Target, hydrogenase maturation factor HypA from Candidatus Venteria ishoeyi: MHELAICQALIQQLETISRAHQQATIAVVHLQMGPLSGVVPALLADAFPIASAGTSAQDALLKITEGPLRVRCSTCGAETDARINKLICGACGDWHTTLISGDELLLERVELDVDDS

Starting design, a 74-residue minibinder: QPFNLFNAAGGEDMRIMLKLNKIASLPFEDKEGAKSVLSYAEQLLERARGSRFYREIRRLFRRAARHIRRFLAQ

Predicted complex (target, then binder):
């Protein structure tokens, strides 16, 4: 359900890009997905062809990579990598942390088809 | 500069609901990890104060917190 809504928002951005480039066909879409984004990559990939049908992105390849999960410690100030179920400071072990990356979904870049046909 | 789809598409409320839903099913291995995730969930709830969806967000938070506290009570 929410994966389709996310894909619809993605298609709106891709259509904006296509329009800005003389209605160019979208060839490849690169997404970076944080582990705590709450989105399941496989479900997003399943929803994408449904949402993209009849658009400039209908045959686009969707590439999803996992983004980093990092925290800032409020005790020692270190910025370290963390795990999805253990958002503790990698330097001092304190659990009083703030997430600095890992819960986002980013449209990283878009490759356009430059073919004349 | 990557484009954040949540900023454009769903706003902060949708992001918070998705994250709380994810947290409600996380497996935990130790109490420090569980405490850290509970703290994060509390931070999400605080960010949602004043939202028109606050009641739903609080409901999702309570589910996530119950899941975490069940582990902490072992």
């Amino acid at each position: 359900m929410h994966e389709l809504a996310i894909c619809q928002a993605l298609i709106q951005q891709l259509e904006t890009i296509s329009r800005a480039h003389q209605q160019a066909t979208i060839a490849v879409v690169h997404l970076q997905m944080g582990p705590l984004s709450g989105v399941v990559p496989a479900l997003l990939a399943d929803a994408f062809p449904i949402a993209s049908a009849g658009t400039s992105a209908q045959d686009a390849l969707l590439k999803i990579t996992e983004g980093p999960l990092r925290v800032r410690c409020s005790t020692c100030g270190a910025e370290t990598d963390a795990r999805i179920n253990k958002l503790i400071c990698g330097a001092c072990g304190d659990w009083h942390t703030t997430l600095i990356s890992g819960d986002e979904l980013l449209l990283e870049r878009v490759e356009l088809d430059v073919d004349d046909s | 500069q990557p484009f954040n789809l949540f900023n454009a598409a769903g706003g902060e409320d949708m992001r918070i609901m998705l994250k709380l839903n994810k947290i409600a099913s996380l497996p935990f291995e130790d109490k420090e990890g569980a405490k850290s995730v509970l703290s994060y969930a509390e931070q999400l709830l605080e960010r949602a104060r004043g939202s028109r969806f606050y009641r739903e967000i609080r409901r999702l938070f309570r589910r996530a917190a119950r899941h975490i506290r069940r582990f902490l009570a072992q």

The site on HypA includes a helical face (His2 to Gln13), a strand (Leu105 to Glu108), the Pro35 to Val39 loop, and a patch from Arg83 to Leu99 with Asp103 nearby. The binder's N-terminal loop pairs with the strand, its first helix lies by the target's His2 and Gly38, its connecting loop follows target residues 83 to 86, and its second helix covers the target's Leu87, Trp95 and Leu99.

All structures and effects on binding here are computed from a model's assessment of the interface, not measured. Each trial mutates the current lead, initially the starting design.

## Trial 1: Q43M

The interaction between the target and the Q43M variant is predicted to be unaffected. Gln43, in the binder's second helix, hydrogen-bonds to the backbone of the target's Thr97. Methionine cannot replace that bond and finds no lasting partner, which suggests the bond contributes little on its own. The mutation is not kept.

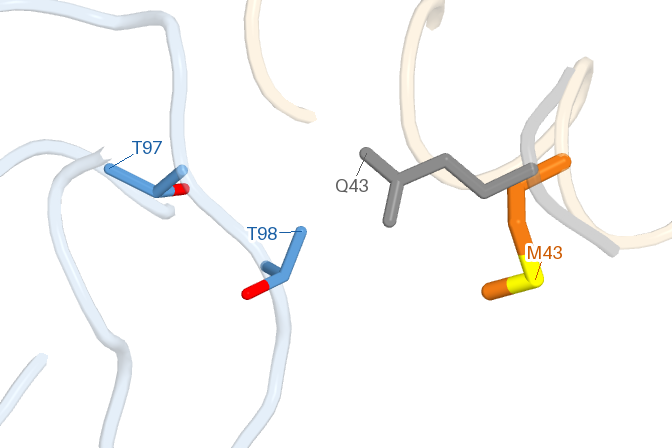
Q43M beside the target's Thr97 and Thr98, with the old side chain in gray, the new one in orange and target residues in blue. Dashes in these pictures mark polar contacts in a single prediction; the description keeps to bonds found in a majority of the models.

## Trial 2: E29W

Next to the current lead, the E29W variant is predicted to bind the target worse. Glu29, in the binder's connecting loop, forms a salt bridge with the target's Arg83, whereas tryptophan only grazes the target's Asn85. The large ring apparently gains too little buried surface to pay for the lost charge pair, so Glu29 stays.

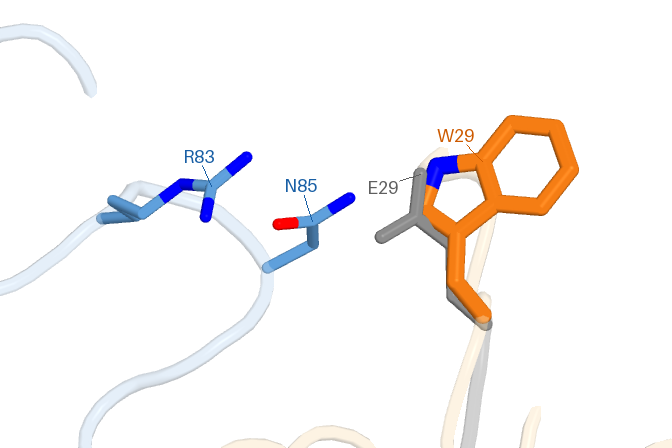
E29W with the target's Arg83 and Asn85.

## Trial 3: F3D + S36M

Per the model, F3D + S36M probably impairs recognition of the target severely. The binder's Phe3 rests against the target's Gln13 and pairs its backbone with Leu107; aspartate does neither and only brushes Leu106.

In the second helix, Ser36 hydrogen-bonds to the backbone of the target's Leu87 while touching Leu87 and Trp95. Methionine keeps those contacts and reaches Thr97, but loses the bond. The binder's Ser39 and Gln43 also lose their hold on Trp95 and Thr97. Either mutation could be responsible, and neither is kept.

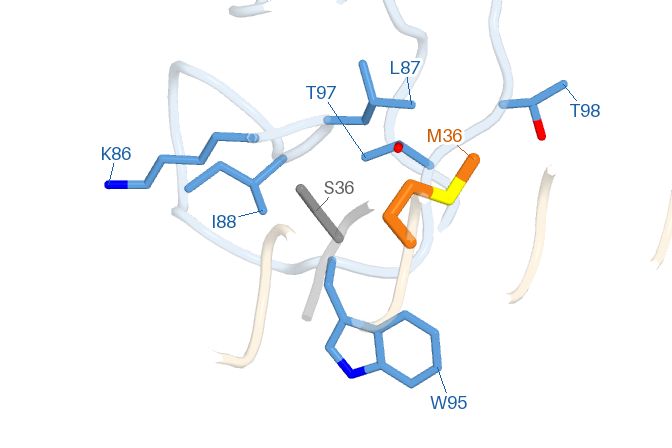
S36M among the target's Leu87, Trp95 and Thr97.

## Trial 4: L26P

Predicted binding to the target under L26P is impaired. Leu26, in the binder's connecting loop, makes a hydrophobic contact with the target's Ile84. Proline gives this up and scarcely meets Asn85, although the binder's Tyr40 gains contact with the target's Leu36. Proline's short reach and constrained backbone may both count against it, and it is dropped.

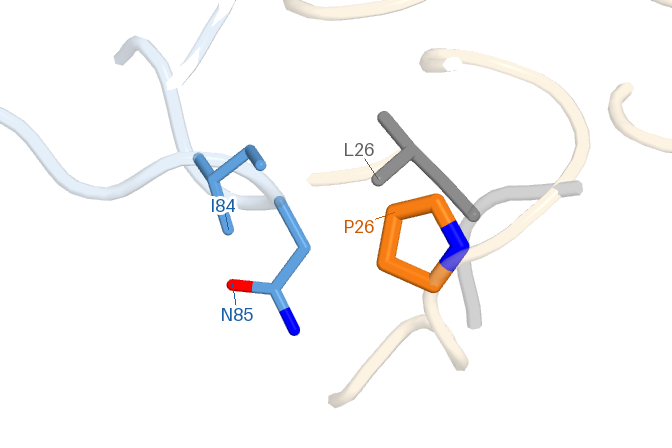
L26P next to the target's Ile84 and Asn85.

## Trial 5: L26F + D30N

It seems from the model that the L26F + D30N variant binds the target less strongly than the current lead. Phenylalanine retains leucine's contact with the target's Ile84 and adds Leu36 and Asn85. The binder's Lys22 and Tyr40 also pick up the target's Pro35 backbone and Leu36, respectively.

Further along the loop, neutral asparagine ends the salt bridge between the binder's Asp30 and the target's Lys86. That loss may outweigh the added packing, or the ring may fit poorly; the pair cannot separate these explanations and is discarded.

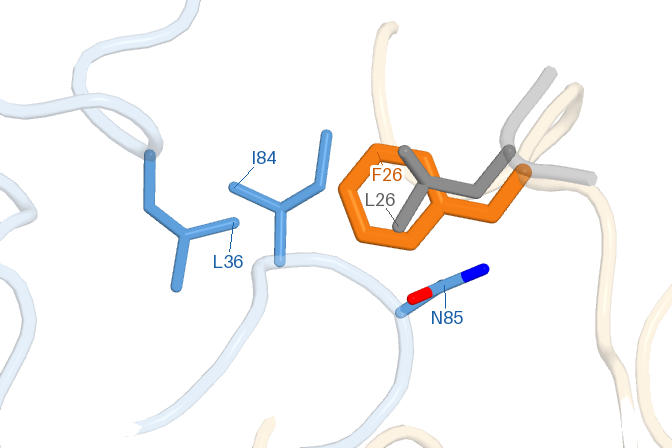
L26F with the target's Leu36, Ile84 and Asn85.

## Trial 6: F28S

The modelled interaction between the target and the F28S variant is essentially unchanged. The binder's Phe28 lies against the target's Asn85, and serine makes no consistent contact. The binder's Leu26 now touches Asn85, while its Val37 loses the target's Leu87. The aromatic ring appears dispensable in this loop, but removing it offers no advantage, so the current lead stands.

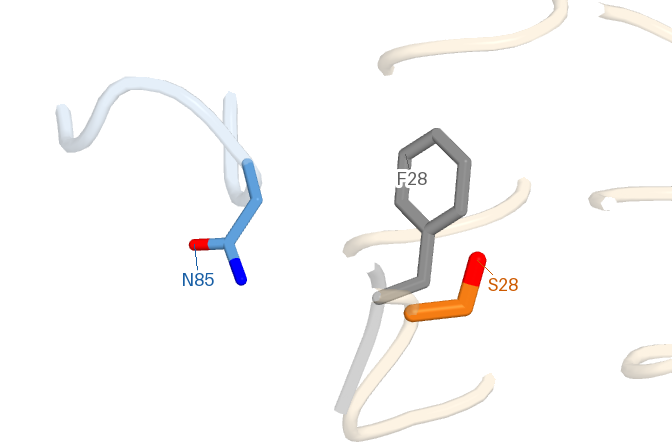
F28S near the target's Asn85.

## Trial 7: S36E

Next to the current lead, the S36E variant is expected to bind the target far worse. The model cannot place this binder reliably, so there are no new contacts to interpret. Ser36 fits against the target's Leu87 and Trp95 and bonds to the Leu87 backbone. A longer, charged side chain plausibly has neither room nor a partner there, and the methionine in trial 3 lost the same bond. Serine stays.

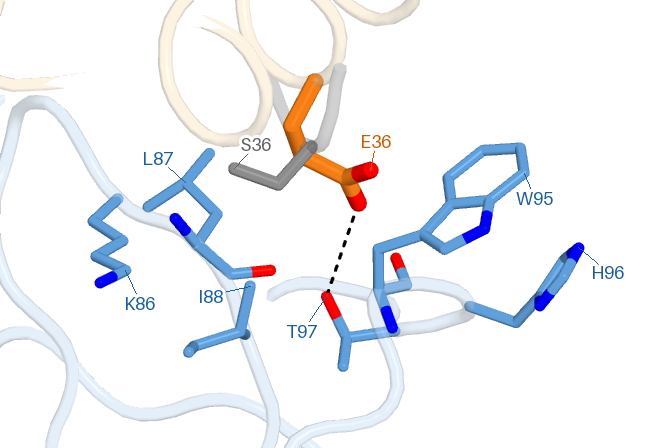
S36E with the target's Leu87, Trp95 and their neighbours.

## Trial 8: F6Y + L26W

Per the model, F6Y + L26W probably does major harm to recognition of the target. Phe6, in the binder's N-terminal loop, nestles among the target's Ile6, Ser37, Val39, Glu104 and Leu105. Tyrosine adds a hydrogen bond to the Ser37 backbone but loses Val39.

Tryptophan at binder position 26 keeps the target's Ile84 and adds Asn85, yet the neighbouring Pro27 loses its backbone bond to Asn85. New contacts, including a salt bridge from the binder's Arg15 to the target's Asp103, do not compensate. Either larger ring might crowd its site, and both are dropped.

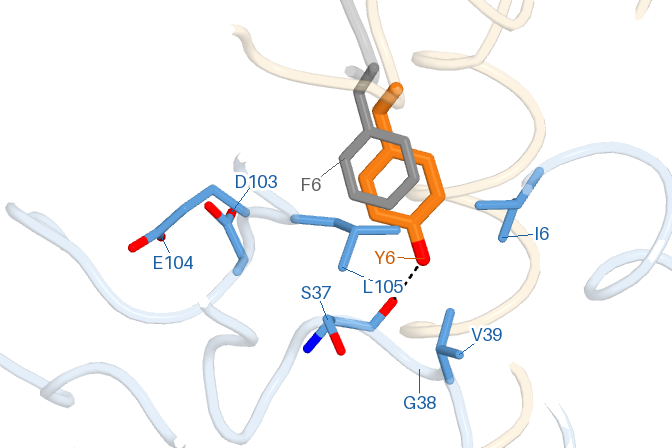
F6Y among the target's Ile6, Ser37, Val39, Glu104 and Leu105.

## Trial 9: L26R + K35Q

Computed binding to the target under L26R + K35Q is greatly impaired. Arginine swaps Leu26's hydrophobic contact with the target's Ile84 for a bond to its backbone and a contact with Asn85, which the binder's Phe28 no longer touches. In the second helix, glutamine lies against the target's Trp95 just as Lys35 does.

The binder's Lys19 and Arg47 gain polar interactions with the target's Asp103, so the contacts do not readily explain a drop this large. A positive charge near the target's Arg83 and Lys86 is one possible cause, though it is not isolated. Neither mutation is kept.

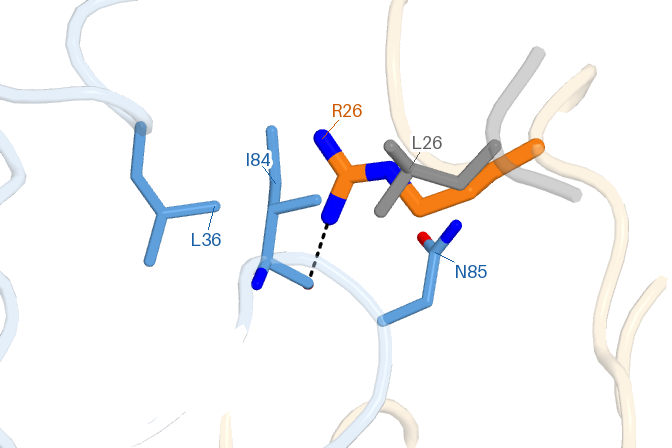
L26R beside the target's Leu36, Ile84 and Asn85.

## Trial 10: K22L + P27E

It seems from the model that the K22L + P27E variant binds the target more strongly than the current lead. Lys22, in the binder's first helix, only skims the target's Pro35, Gly38 and Ile84. Leucine settles against Leu36 and Gly38, a largely nonpolar surface that should suit it better than a charged side chain.

Glutamate at binder position 27 preserves proline's backbone bond to the target's Asn85. The visible change is at position 22, but neither mutation is tested alone. Both are carried forward in the new current lead.

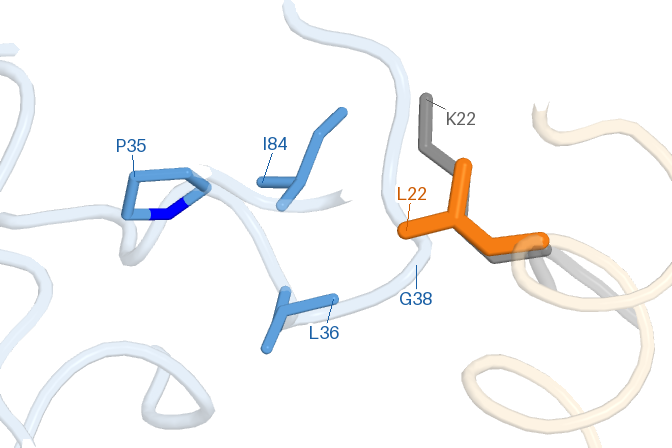
K22L with the target's Pro35, Leu36, Gly38 and Ile84.

## Trial 11: V37P

The interaction between the target and the V37P variant is predicted to suffer badly. Val37, in the binder's second helix, touches the target's Asn85 and Leu87; proline retains only Leu87. Proline also lacks the amide hydrogen used in helical bonding, so it may distort the helix right beside Ser36. Valine stays.

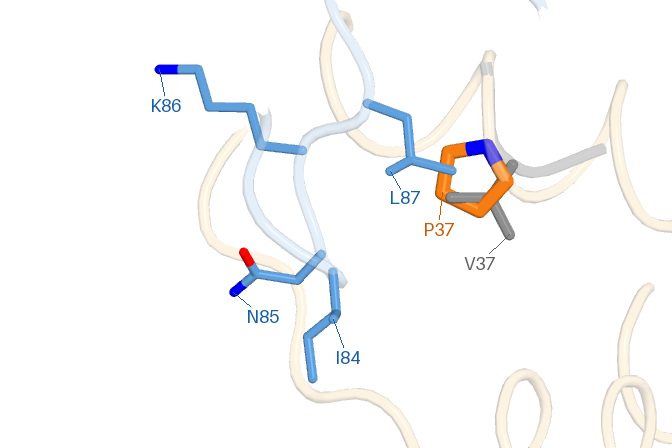
V37P next to the target's Asn85 and Leu87.

## Trial 12: P2G

Next to the current lead, the P2G variant is predicted to bind the target equally well. The binder's Pro2 leans on the target's Leu106, while glycine only lightly meets Leu106, Leu107 and Glu108. Packing at this end of the chain seems to matter little, and the mutation is not adopted.

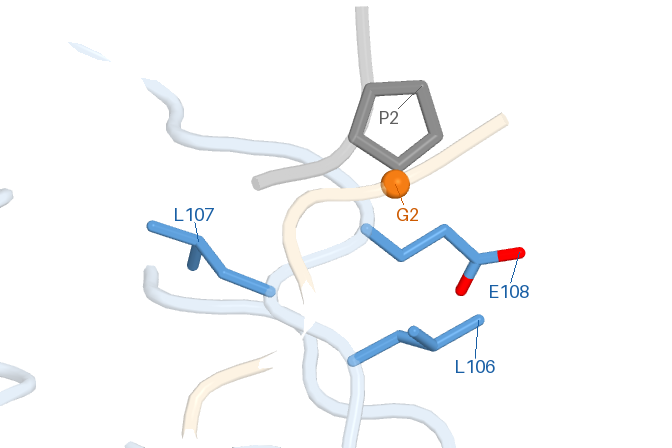
P2G along the target's Leu106, Leu107 and Glu108.

## Trial 13: Q1L + Y40P

Per the model, Q1L + Y40P probably weakens recognition of the target drastically, and no dependable arrangement of the complex emerges. The binder's Gln1 has no regular partner, whereas its Tyr40 covers the target's Leu87 and Leu99 and hydrogen-bonds to Asp103. Proline would remove both the aromatic ring and the hydroxyl and could kink the second helix. That makes it the likelier cause, although the pair does not prove it. Both mutations are dropped.

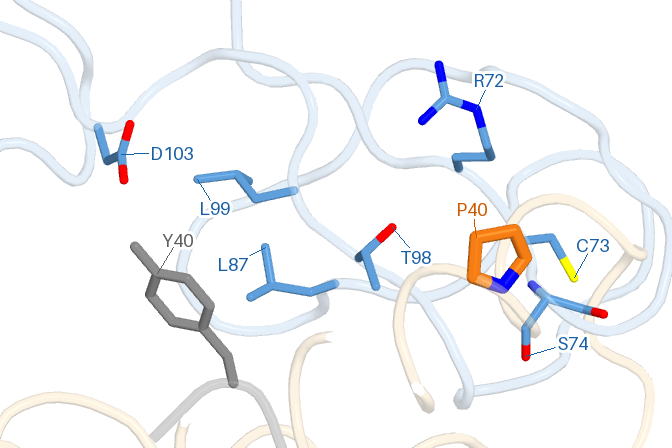
Y40P, with the variant laid onto the earlier design's pose, near the target's Leu87, Leu99 and Asp103.

## Trial 14: M14H + L26I

Predicted binding to the target under M14H + L26I is preserved. In this comparison, neither methionine nor histidine at position 14 of the binder's first helix holds a stable contact. Isoleucine keeps Leu26's contact with the target's Ile84 and adds Asn85. Of the replacements at 26, only this one appears in a variant that holds level, consistent with a preference for a medium-sized aliphatic side chain. The current lead is unchanged.

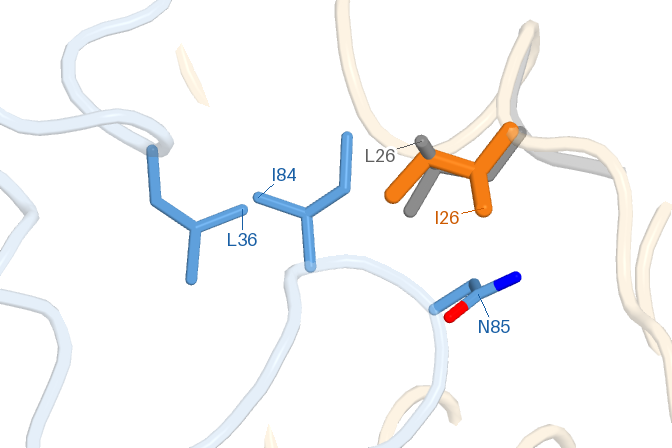
L26I with the target's Leu36, Ile84 and Asn85.

## Trial 15: L18E

It seems from the model that the L18E variant binds the target about as strongly as the current lead. Leu18, in the binder's first helix, touches the target's His2 and Gly38. Glutamate stays against His2 and hydrogen-bonds to it, and the binder's Lys19 gains a bond to the backbone of the target's Asp103. However, binder positions 18 and 22 both lose Gly38. The polar gains may simply offset the lost packing, and Leu18 is retained.

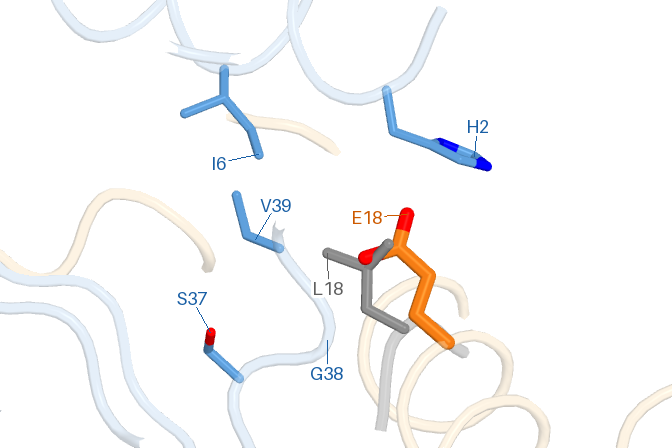
L18E by the target's His2 and Gly38.

## Trial 16: K19T

The interaction between the target and the K19T variant is predicted to benefit. Lys19, in the binder's first helix, forms a salt bridge with the target's Asp103. Threonine instead rests against the target's Leu36 and hydrogen-bonds to its backbone.

The binder's Arg15 now lies against Asp103, and its Asn4 gains a contact with the target's Glu104 and a bond to the Leu105 backbone. A short side chain offering both a hydroxyl and a methyl group may let this region seat more closely. K19T joins the current lead.

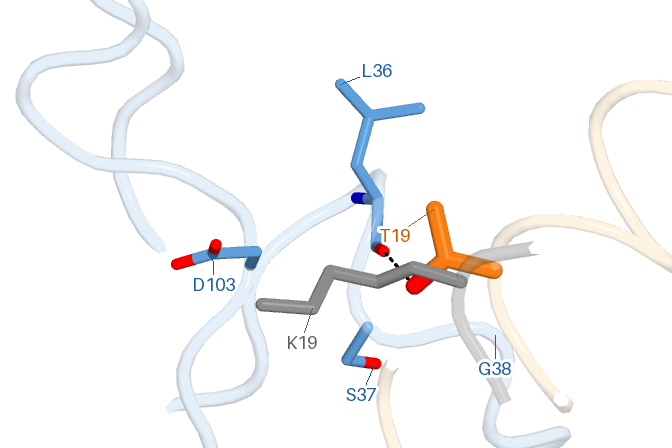
K19T with the target's Leu36, Ser37, Gly38 and Asp103.

## Trial 17: Y40K

Next to the current lead, the Y40K variant is expected to bind the target worse. The binder's Tyr40 now spans the target's Leu36, Leu87 and Leu99 and bonds to Asp103. Lysine still reaches Leu87 and Leu99, but loses Leu36 and forms no salt bridge with Asp103. The binder's Asn4 also gives up its recent gains. A flexible, charged chain apparently fills this leucine-lined patch less well than a ring does, so Tyr40 stays.

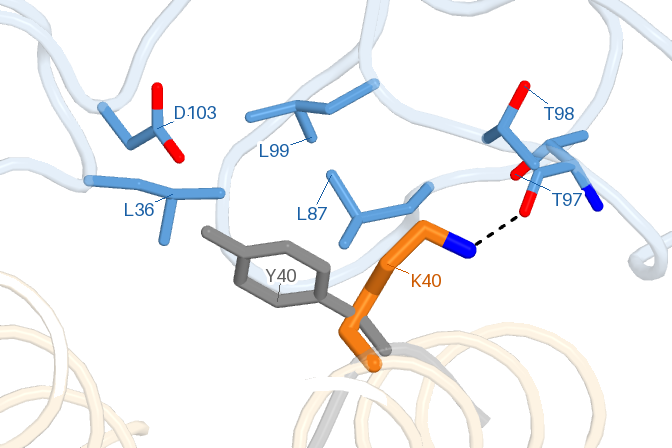
Y40K among the target's Leu36, Leu87, Leu99 and Asp103.

## Trial 18: L18R + S36M

Per the model, L18R + S36M probably impairs recognition of the target sharply. Arginine keeps Leu18's contacts with the target's His2 and Gly38, adding a salt bridge to Glu3 and a bond to the Gly38 backbone.

Methionine repeats the pattern of trial 3: it reaches the target's Thr97 but loses the Leu87 backbone bond, while the binder's Ser39 and Gln43 disengage. New contacts from the binder's Asp30 and Glu32 to the target's Lys86 and Trp95 do not make up for this. The recurrence points toward S36M, though arginine's own effect is unknown. Neither is kept.

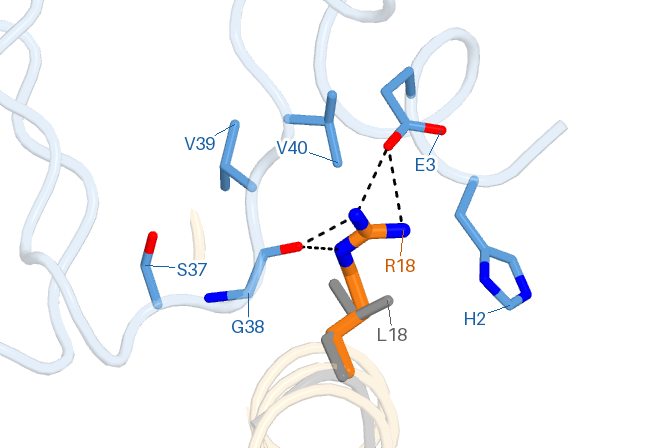
L18R beside the target's His2, Glu3 and Gly38.

## Final design

The best design overall carries K19T + K22L + P27E. Its modelled interface is confident, and it is predicted to bind far better than the starting design.

Final sequence: QPFNLFNAAGGEDMRIMLTLNLIASLEFEDKEGAKSVLSYAEQLLERARGSRFYREIRRLFRRAARHIRRFLAQ

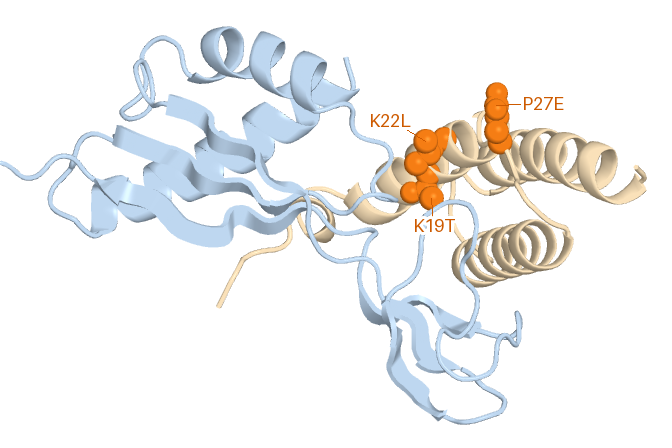
The whole final complex, with the target in pale blue, the binder in pale orange and side chains that differ from the start as orange spheres.

## What HypA wants from a binder

In the second helix, the predictions favor a small serine at binder position 36, bonded to the target's Leu87 backbone, with valine at 37 and tyrosine at 40 to cover the target's leucines and reach Asp103. In the first helix, they favor threonine at 19 and leucine at 22 against the target's Leu36, the latter tested only alongside Glu27.

The connecting loop does best with leucine or isoleucine at 26 against the target's Ile84, and with acidic residues facing Arg83 and Lys86, the evidence being firmer for Glu29 than for Asp30. The binder's Phe3, Leu5 and Phe6 hold the target's strand and helical face and look worth keeping, though none is mutated alone. Binder positions 2, 14, 18, 28 and 43 tolerate at least some change.

The predictions argue against long side chains at 36, lysine at 40, and proline at 26, 37 or 40. Variants with an aromatic residue or arginine at 26 also fare poorly, though always alongside another mutation.